Client: The target is the dihydroorotate dehydrogenase electron transfer subunit from the TACK group: MYKKGVLEEVEEINENVRLFKIKHEISADPGQYILIWAPGIGEAPFSISDLYEDVFELLIAKKGKVTGYLFERKPNDIIRFRGPYGRGFSIVKGRAMLIGGGYGAAPFPLLMRRLKEVGSRVDVFLGFKDRGSAIKLKILESMAEKIVITTEDGSMGVKGVITDVIPDSGYDLAYICGKERMAYEILRKIKIDAEVSLERIMRCGLGICGSCALNGFRVCVDGPVFRGKDLMISGEFGKFWRGMNGRKEPI

The starting nanobody is: QVQLQESGGGLVQPGGSLRLSCAASGLTFSYHTMGWFRQAPGKEREFVAMITSEDGSTDYADSVKGRFTISRDNGKNTVYLQMDSLKPEDTAVYYCAASRYDWPGVREPELYSSWGQGTQVTVSS

Co-folded model of the target and the binder:
Amino acid sequence: MYKKGVLEEVEEINENVRLFKIKHEISADPGQYILIWAPGIGEAPFSISDLYEDVFELLIAKKGKVTGYLFERKPNDIIRFRGPYGRGFSIVKGRAMLIGGGYGAAPFPLLMRRLKEVGSRVDVFLGFKDRGSAIKLKILESMAEKIVITTEDGSMGVKGVITDVIPDSGYDLAYICGKERMAYEILRKIKIDAEVSLERIMRCGLGICGSCALNGFRVCVDGPVFRGKDLMISGEFGKFWRGMNGRKEPI
Amino acid sequence: QVQLQESGGGLVQPGGSLRLSCAASGLTFSYHTMGWFRQAPGKEREFVAMITSEDGSTDYADSVKGRFTISRDNGKNTVYLQMDSLKPEDTAVYYCAASRYDWPGVREPELYSSWGQGTQVTVSS
């Protein structure tokens, strides 16, 4: 059964990314996701970005039909969703390193709130293609001890990719969000325990359809957050993903 | 509550020197990039210099490179701007600022979340 949230506000972050504020009381851990139903189109998963009082936030990039539907919504429209689902991030007490690629930083606001609640220090590392695709959230500025940005073309921050600037040690836990290949390359470099939020095609949310399969895991119920060491055991991670029919495809 | 207090401004002849200081409180100074900006009458605020928190890397506007030197003393929670070979075009209100963004080349004012009240530097004969 779908829950009904009221869209209160949409904030443009950049040309392709918006922050949606939806009124509905939910309880969620950072790293959990919901499935939004777009009538006549389908469903898509979205990480919970932030959560306060009776509002939750989603950071959404325009990339398909469901996100196109959402980008056409106006304040006071009804957003139909189910969840939250999945296993969220653990909350380390100590020094945390948050590493995000593109809109993969979506879960960071709620994660940072939970980390700050237990007294942890938070450094944030964000990678983008260029200045126009950069995502800067005021909440990250208010809670992070340090923020480093890379862009591949050097138009903002440090020119390069995120692995060029992240330390390989000195943190109690690394939190990695973004494309699977980026996460794989980070895990190869760092000597820090890590948790990774994975994006796979998720149809059922109940672990039945197999579209979200990885290394014998079902990302929709066993994840989307996994320990980095568990992911690095197999030959599938970082190299393949599964299409809508469950078939492996190169990434 | 974050407070940044500049000092050391004043009137100086062309070719002279001044040293600006900015004392910081209400923040963990050693974690913040520190910057100096300036604003002349009728002009937009412009970047002057910055120094990163972790390794002390610096960046300077082309108009001041070789003449100005930024430094920091984390033990005193203070950032400095040594200004040598001053020119009339250096006349402005100089602002100290702090940022959580930490790389060489943090130049955009919108990346700085805390600002001082400013100190006047006037260069005239």
């Amino acid at each position: 059964m779908y829950k009904k949230g009221v869209l209160e506000e949409v904030e443009e972050i950049n040309e392709n990314v918006r922050l949606f504020k939806i009124k509905h009381e939910i309880s969620a851990d950072p790293g959990q996701y919901i499935l939004i139903w777009a009538p006549g189109i389908g469903e898509a998963p979205f990480s919970i970005s932030d959560l306060y009082e009776d509002v939750f936030e989603l950071l959404i990039a325009k990339k398909g039909k469901v996100t196109g539907y959402l980008f056409e919504r106006k304040p006071n429209d009804i957003i139909r969703f189910r969840g939250p689902y999945g296993r969220g991030f653990s909350i380390v007490k100590g020094r945390a390193m948050l590493i995000g690629g593109g809109y993969g930083a979506a879960p960071f606001p709620l994660l940072m709130r939970r980390l700050k609640e237990v007294g942890s220090r938070v450094d944030v590392f964000l990678g983008f293609k260029d200045r126009g695709s950069a995502i800067k959230l005021k909440i990250l500025e208010s809670m992070a001890e340090k923020i480093v940005i890379t862009t591949e073309d050097g138009s903002m921050g440090v020119k390069g990719v995120i692995t060029d600037v992240i330390p390989d040690s000195g943190y109690d836990l690394a939190y990695i969000c973004g494309k699977e290949r980026m996460a794989y390359e980070i895990l190869r470099k760092i000597k820090i325990d890590a948790e990774v939020s994975l994006e796979r095609i998720m149809r059922c949310g109940l672990g039945i359809c197999g579209s979200c399969a990885l290394n014998g895991f079902r990302v929709c119920v066993d994840g989307p957050v996994f320990r980095g060491k568990d992911l690095m055991i197999s030959g599938e991670f970082g190299k393949f993903w599964r299409g809508m029919n469950g078939r492996k495809e190169p990434i | 509550q974050v407070q940044l207090q500049e000092s050391g401004g004043g009137l100086v002849q062309p070719g002279g020197s001044l040293r600006l200081s900015c004392a910081a409180s209400g923040l963990t100074f050693s974690y913040h990039t520190m910057g100096w900006f300036r604003q002349a009458p009728g002009k937009e605020r412009e970047f002057v210099a910055m120094i990163t928190s972790e390794d002390g890397s610096t960046d300077y506007a082309d108009s001041v490179k070789g003449r100005f030197t930024i430094s920091r003393d984390n033990g005193k929670n203070t950032v400095y701007l040594q200004m040598d070979s001053l020119k009339p075009e250096d006349t402005a209100v100089y602002y100290c600022a702090a940022s959580r963004y930490d790389w060489p080349g943090v130049r955009e004012p919108e990346l700085y979340s805390s600002w001082g009240q400013g100190t006047q530097v006037t260069v005239s004969s």

Consultant: The structures and binding changes here come from a model's prediction and scoring of the interface, not from lab measurements.

Client: Numbering each chain sequentially, what happens with Trp103 to Tyr in the binder's CDR3?

Consultant: It is predicted to be harmful. Trp103 rests against the target's Ile149, Gly157 and Val158, where a strand and a loop lie together. The mutant cannot be placed reliably on the target, so its contacts are unknown, but a smaller, more polar ring probably covers this patch less well.

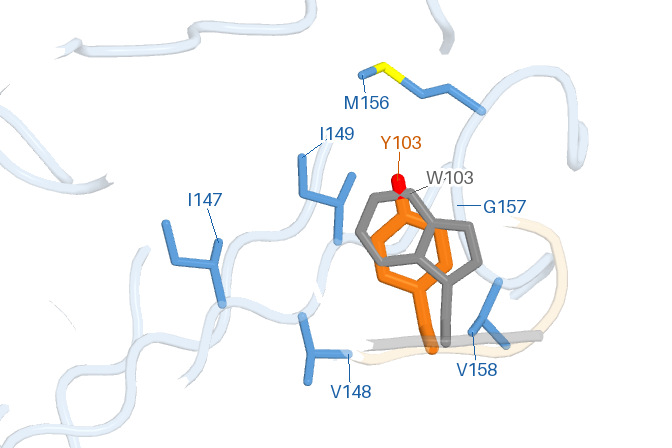
Trp103 to Tyr, with the old side chain gray, the new one orange, and target residues including Ile149, Gly157 and Val158 blue. Dashes in these pictures mark polar contacts in a single prediction; some don't hold up in repeat predictions, and the text doesn't count them.

Client: What about Arg100 to Lys, Trp103 to Phe and Glu108 to Asp, all in CDR3?

Consultant: This mutant comes out behind in the prediction. In the current lead, still the starting design, Arg100 hydrogen-bonds to the backbone of target Ala144, and Glu108 forms a salt bridge with target Arg131. Each mutation keeps the charge or aromatic character but shortens the reach. With no dependable pose, none can be singled out.

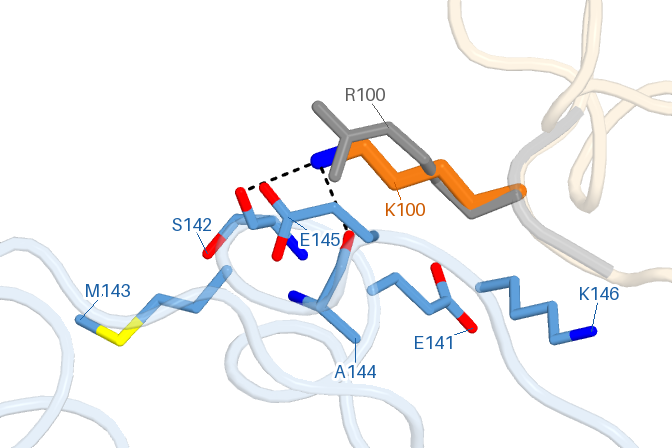
Arg100 to Lys, beside target residues Glu141 through Lys146.

Client: And Tyr31 to Leu, Glu54 to Tyr and Tyr101 to Val?

Consultant: The modelled interface deteriorates sharply. Each CDR gives up a polar contact: Tyr31 in CDR1 hydrogen-bonds to target Arg121, Glu54 in CDR2 pairs with target Lys146, and Tyr101 in CDR3 hydrogen-bonds to target Glu141. The new arrangement is uncertain, but the replacements lack the groups to repeat those interactions.

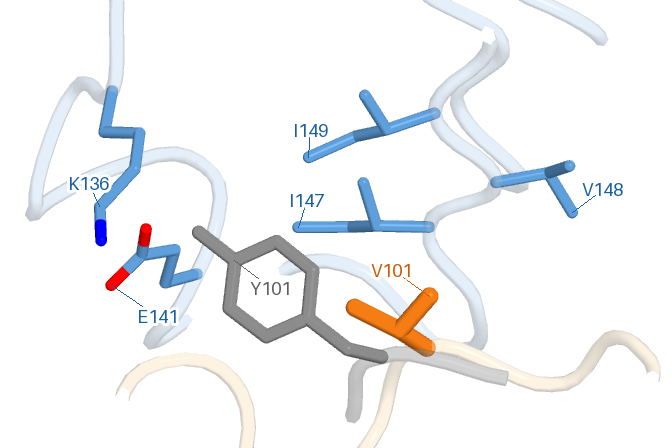
Tyr101 to Val, with target Glu141, Ile147 and Ile149.

Client: How do Tyr31 to Asp, Tyr101 to Phe, Asp102 to Pro and Glu108 to Tyr fare?

Consultant: The predicted effect is strongly negative, with no trustworthy pose. The binder's Asp102 makes a backbone-to-backbone hydrogen bond with Ile147 on a target strand. Proline restricts the backbone and has no amide hydrogen, so it may disrupt that pairing, though losing the charge of Glu108 could also matter.

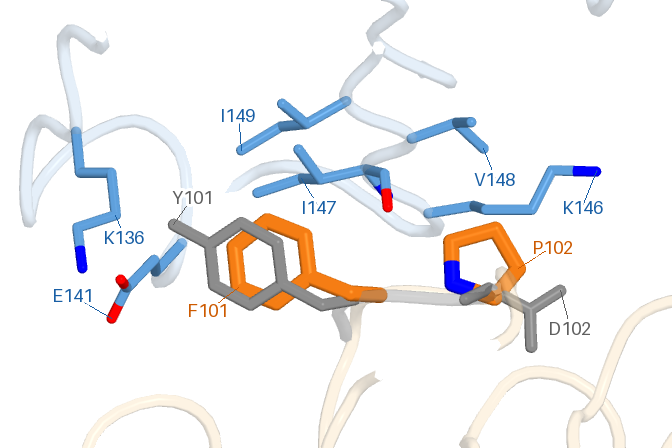
Tyr101 to Phe and Asp102 to Pro, laid onto the current lead's pose near target Glu141, Lys146 and Ile147.

Client: What of Tyr101 to Phe, Asp102 to Val and Glu108 to Asp?

Consultant: That mutant is inferior by the score. Phenylalanine lacks the hydroxyl that Tyr101 offers target Glu141, valine removes a negative charge beside target Lys146, and aspartate has less reach toward target Arg131. Any of these might contribute, as the mutant's placement is unresolved.

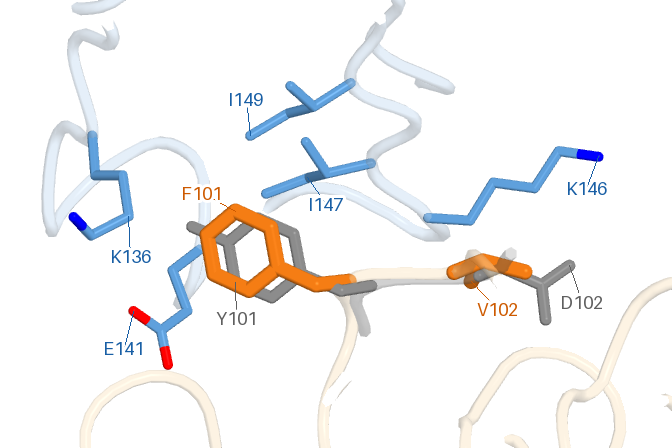
Tyr101 to Phe and Asp102 to Val, near target Glu141, Lys146 and Ile147.

Client: What does Trp103 to Val do alone?

Consultant: It is predicted to be very harmful. No reliable contacts emerge, but valine fares worse than tyrosine here, suggesting that the target surface around Ile149 and Gly157 needs a broad ring and that hydrophobicity alone is not enough.

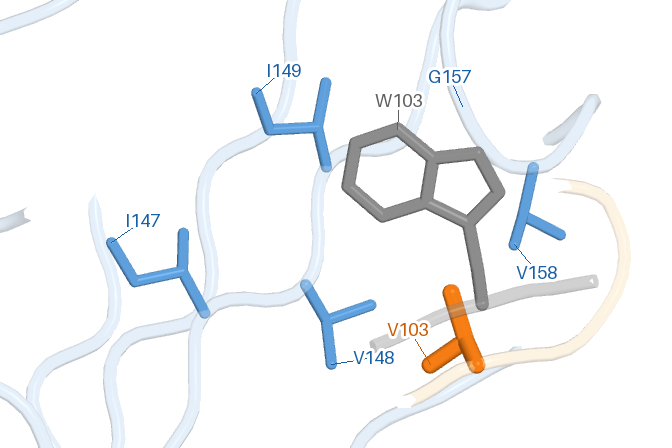
Trp103 to Val, with target Ile149, Gly157 and Val158.

Client: How about Tyr31 to Gly, Arg100 to His, Tyr101 to Met and Leu111 to Phe?

Consultant: The mutant comes out far behind in the prediction, without a settled pose. It removes the Tyr31 ring that lies against target Arg121 and Glu145, and the Tyr101 ring against target Ile147 and Ile149. Those losses are plausible causes, as is shortening Arg100. Leu111, in CDR3, only grazes target Lys136, so it has little contact to lose.

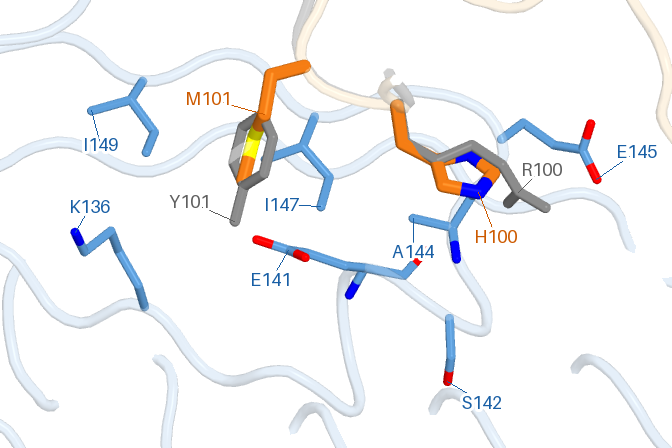
Arg100 to His and Tyr101 to Met, near target Glu141, Ala144 and Ile147.

Client: And Glu54 to Asp, Arg100 to Lys, Asp102 to Glu and Trp103 to Phe?

Consultant: The predicted effect is negative, although every charge is preserved. The new contacts cannot be read with confidence. Shrinking Trp103 is a reasonable suspect, given the single mutations there, but this combination does not isolate it.

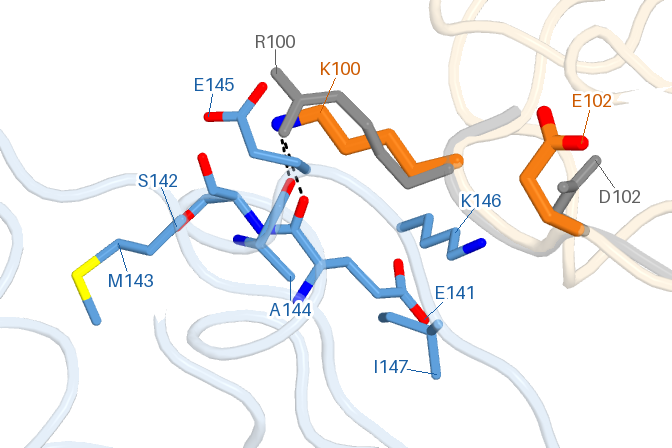
Arg100 to Lys and Asp102 to Glu, along target residues Glu141 through Ile147.

Client: What follows from Tyr31 to His, Arg100 to Phe, Asp102 to Gly and Leu111 to Pro?

Consultant: The modelled interface deteriorates badly, leaving no credible placement. Both Arg100 and Asp102 pair their backbones with target Ile147. A bulky ring and a flexible glycine might unsettle that stretch, while proline could reshape CDR3 farther along.

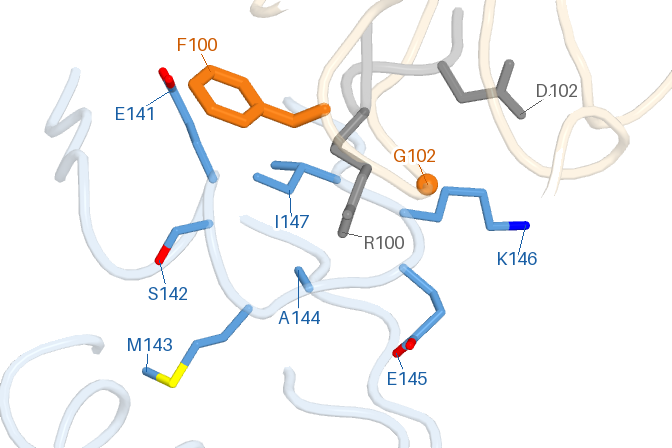
Arg100 to Phe and Asp102 to Gly, laid onto the current lead's pose beside target Glu141 through Ile147.

Client: What about just Glu108 to Pro?

Consultant: It is far inferior by the score. Proline cannot keep the salt bridge to Arg131 on a target helix, and it may also distort CDR3. Without a reliable structure, those explanations cannot be separated.

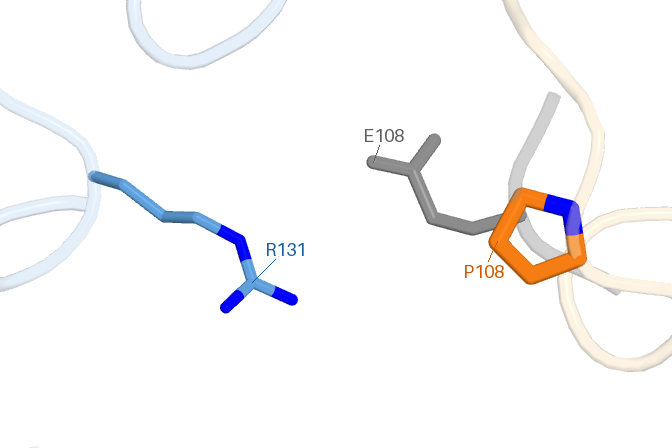
Glu108 to Pro, with target Arg131.

Client: How do Tyr31 to Phe, Tyr101 to Arg, Trp103 to Phe and Leu111 to Thr turn out?

Consultant: Together they are predicted to be very harmful. The binder loses the Tyr31 hydroxyl that bonds to target Arg121, and both of its rings on target Ile149 are replaced, one by a charged chain. Poorer packing seems likely, though the pose is uncertain.

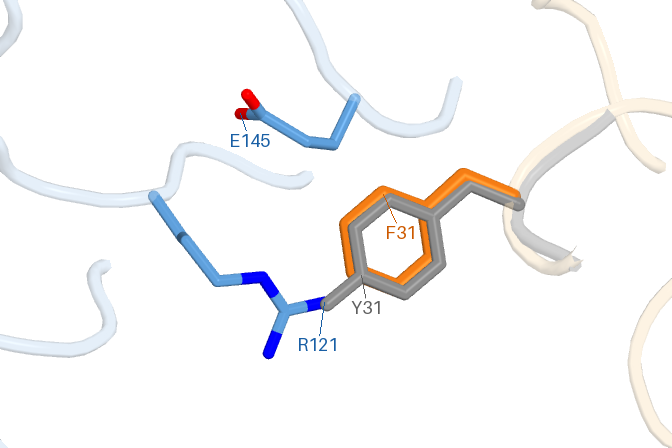
Tyr31 to Phe, laid onto the current lead's pose near target Arg121 and Glu145.

Client: And Tyr101 to Lys, Glu108 to Leu and Leu111 to Ile?

Consultant: This falls far behind in the prediction, so the starting design remains the current lead. Lysine could in principle pair with target Glu141, but probably cannot replace a ring against target Ile147 and Ile149. Leucine also forfeits the salt bridge to target Arg131. No dependable new contacts are available.

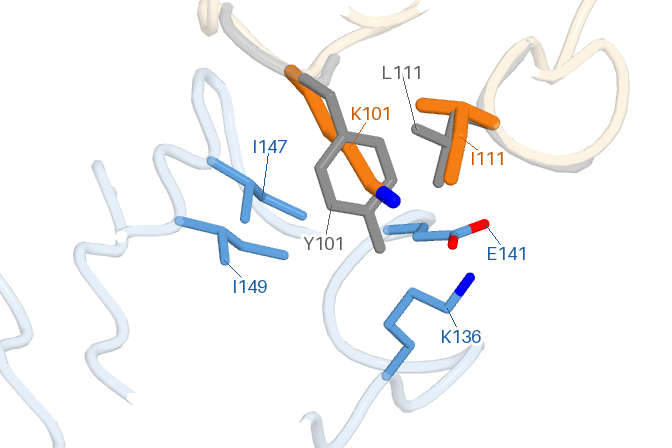
Tyr101 to Lys and Leu111 to Ile, laid onto the current lead's pose near target Lys136, Glu141, Ile147 and Ile149.

Client: What about Tyr31 to Arg, Glu54 to Asp, Arg100 to Lys and Leu111 to Phe?

Consultant: The modelled interface improves, and this becomes the current lead. Arg31 trades the hydrogen bond to target Arg121 for a salt bridge with target Asp123, despite the target's positive Arg95, Arg121 and Lys146 nearby. Asp54 keeps the bridge to Lys146. Lys100 retains the pairing with target Ile147 and hydrogen-bonds to the target backbone at Glu141 and Ser142 as well as Ala144, so its amine seems suited to the carbonyls at this helix end.

Phe111 settles against target Lys136 and Met156, and the binder's unchanged Glu110 gains a salt bridge with Lys136. No mutation earns the credit alone, and all but Arg31 also appear in losing combinations.

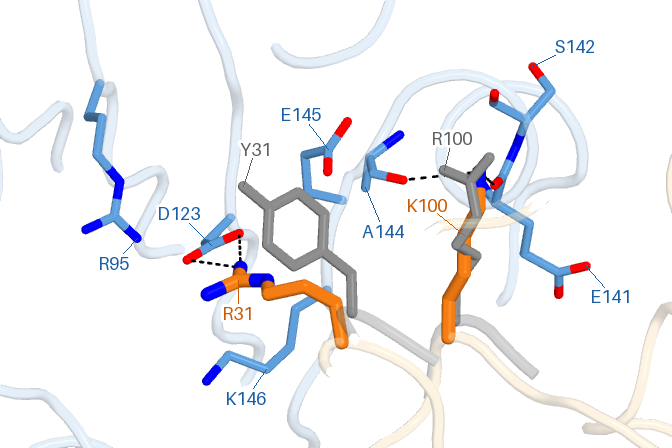
Arg100 to Lys and Tyr31 to Arg, with target Asp123, Glu141, Ser142 and Ala144.

Client: On that background, what does Ser113 to Tyr do?

Consultant: It is predicted to be helpful and joins the current lead. Neither side chain at this CDR3 position touches the target consistently. The binder's Arg31 gains a salt bridge with target Glu145, so the effect may be indirect, but the contacts do not show how.

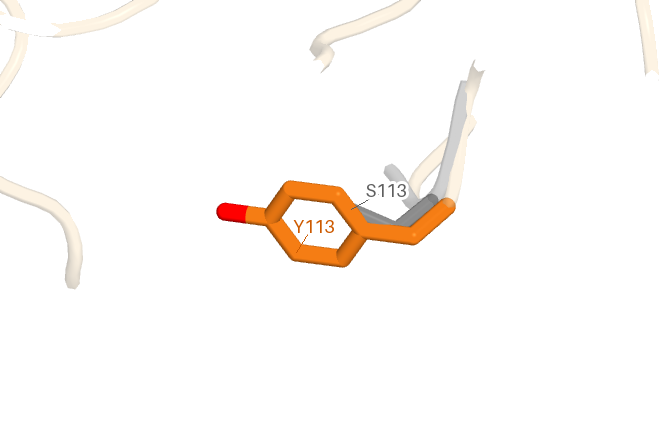
Ser113 to Tyr, with no target residue close enough to draw.

Client: How about Arg31 to Phe, Lys100 to Arg, Asp102 to Trp and Phe111 to Ile?

Consultant: The predicted effect is strongly negative, and the current lead stands. Phe31 cannot form the salt bridges to target Asp123 and Glu145. The mutant may also lose the fit of Lys100 at the helix end and of Phe111 on target Met156, but its placement is too uncertain to tell.

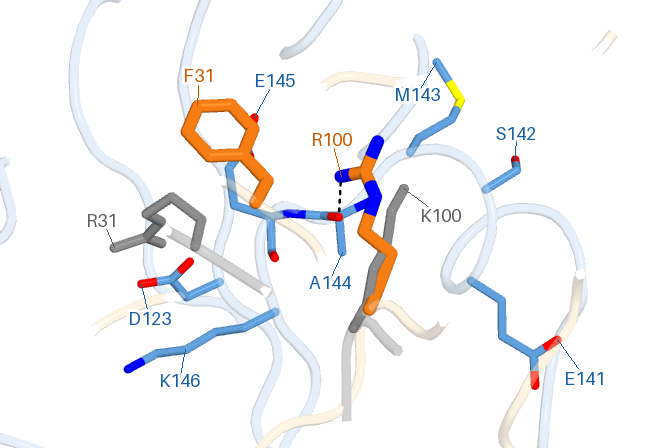
Lys100 to Arg and Arg31 to Phe, near target Asp123, Glu141 and Glu145.

Client: And Ser57 to Ile, Asp102 to Trp and Glu110 to Leu?

Consultant: This mutant is superior by the score, and all three mutations are kept. Trp102 preserves the backbone bond to target Ile147 and the contact with Lys146, while adding packing against target Val148. Neighboring Trp103 shifts from target Val148 and Val158 to Met156. Leu110 lies against target Lys136 in place of the salt bridge, and CDR2 position 57 has no lasting contact before or after. Added nonpolar contact may explain the gain, though no mutation is isolated.

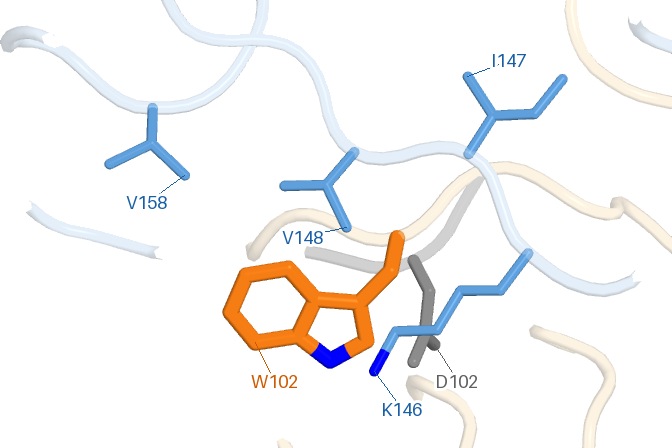
Asp102 to Trp, with target Lys146, Ile147, Val148 and Val158.

Client: Which design is best overall?

Consultant: That one, which comes out far ahead of the start and has a confidently predicted interface. It carries Arg31, Asp54, Ile57, Lys100, Trp102, Leu110, Phe111 and Tyr113: QVQLQESGGGLVQPGGSLRLSCAASGLTFSRHTMGWFRQAPGKEREFVAMITSDDGITDYADSVKGRFTISRDNGKNTVYLQMDSLKPEDTAVYYCAASKYWWPGVREPLFYYSWGQGTQVTVSS

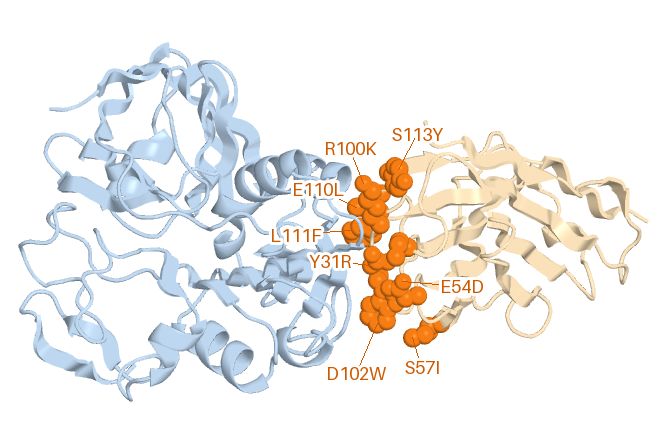
The final complex, with the target pale blue, the binder pale orange and side chains that differ from the start as orange spheres.

Client: So what does this target want from a binder?

Consultant: The predictions favor a CDR3 whose backbone pairs with target Ile147 at positions 100 and 102, with large aromatics at 101 to 103 covering that strand. Tyr101 also supplies a hydrogen bond to target Glu141, and Lys100 meets the helix end. Around this core, they favor complementary charges: Arg31 for target Asp123 and Glu145, an acid at 54 for target Lys146, and Glu108 for target Arg131. Nonpolar side chains at 110 and 111 fit beside target Lys136, and Tyr113 seems to help indirectly.

The clearest things to avoid are shrinking Trp103 and putting proline at 108. Every mutant replacing Tyr101 also falls behind in the prediction, though always alongside other mutations.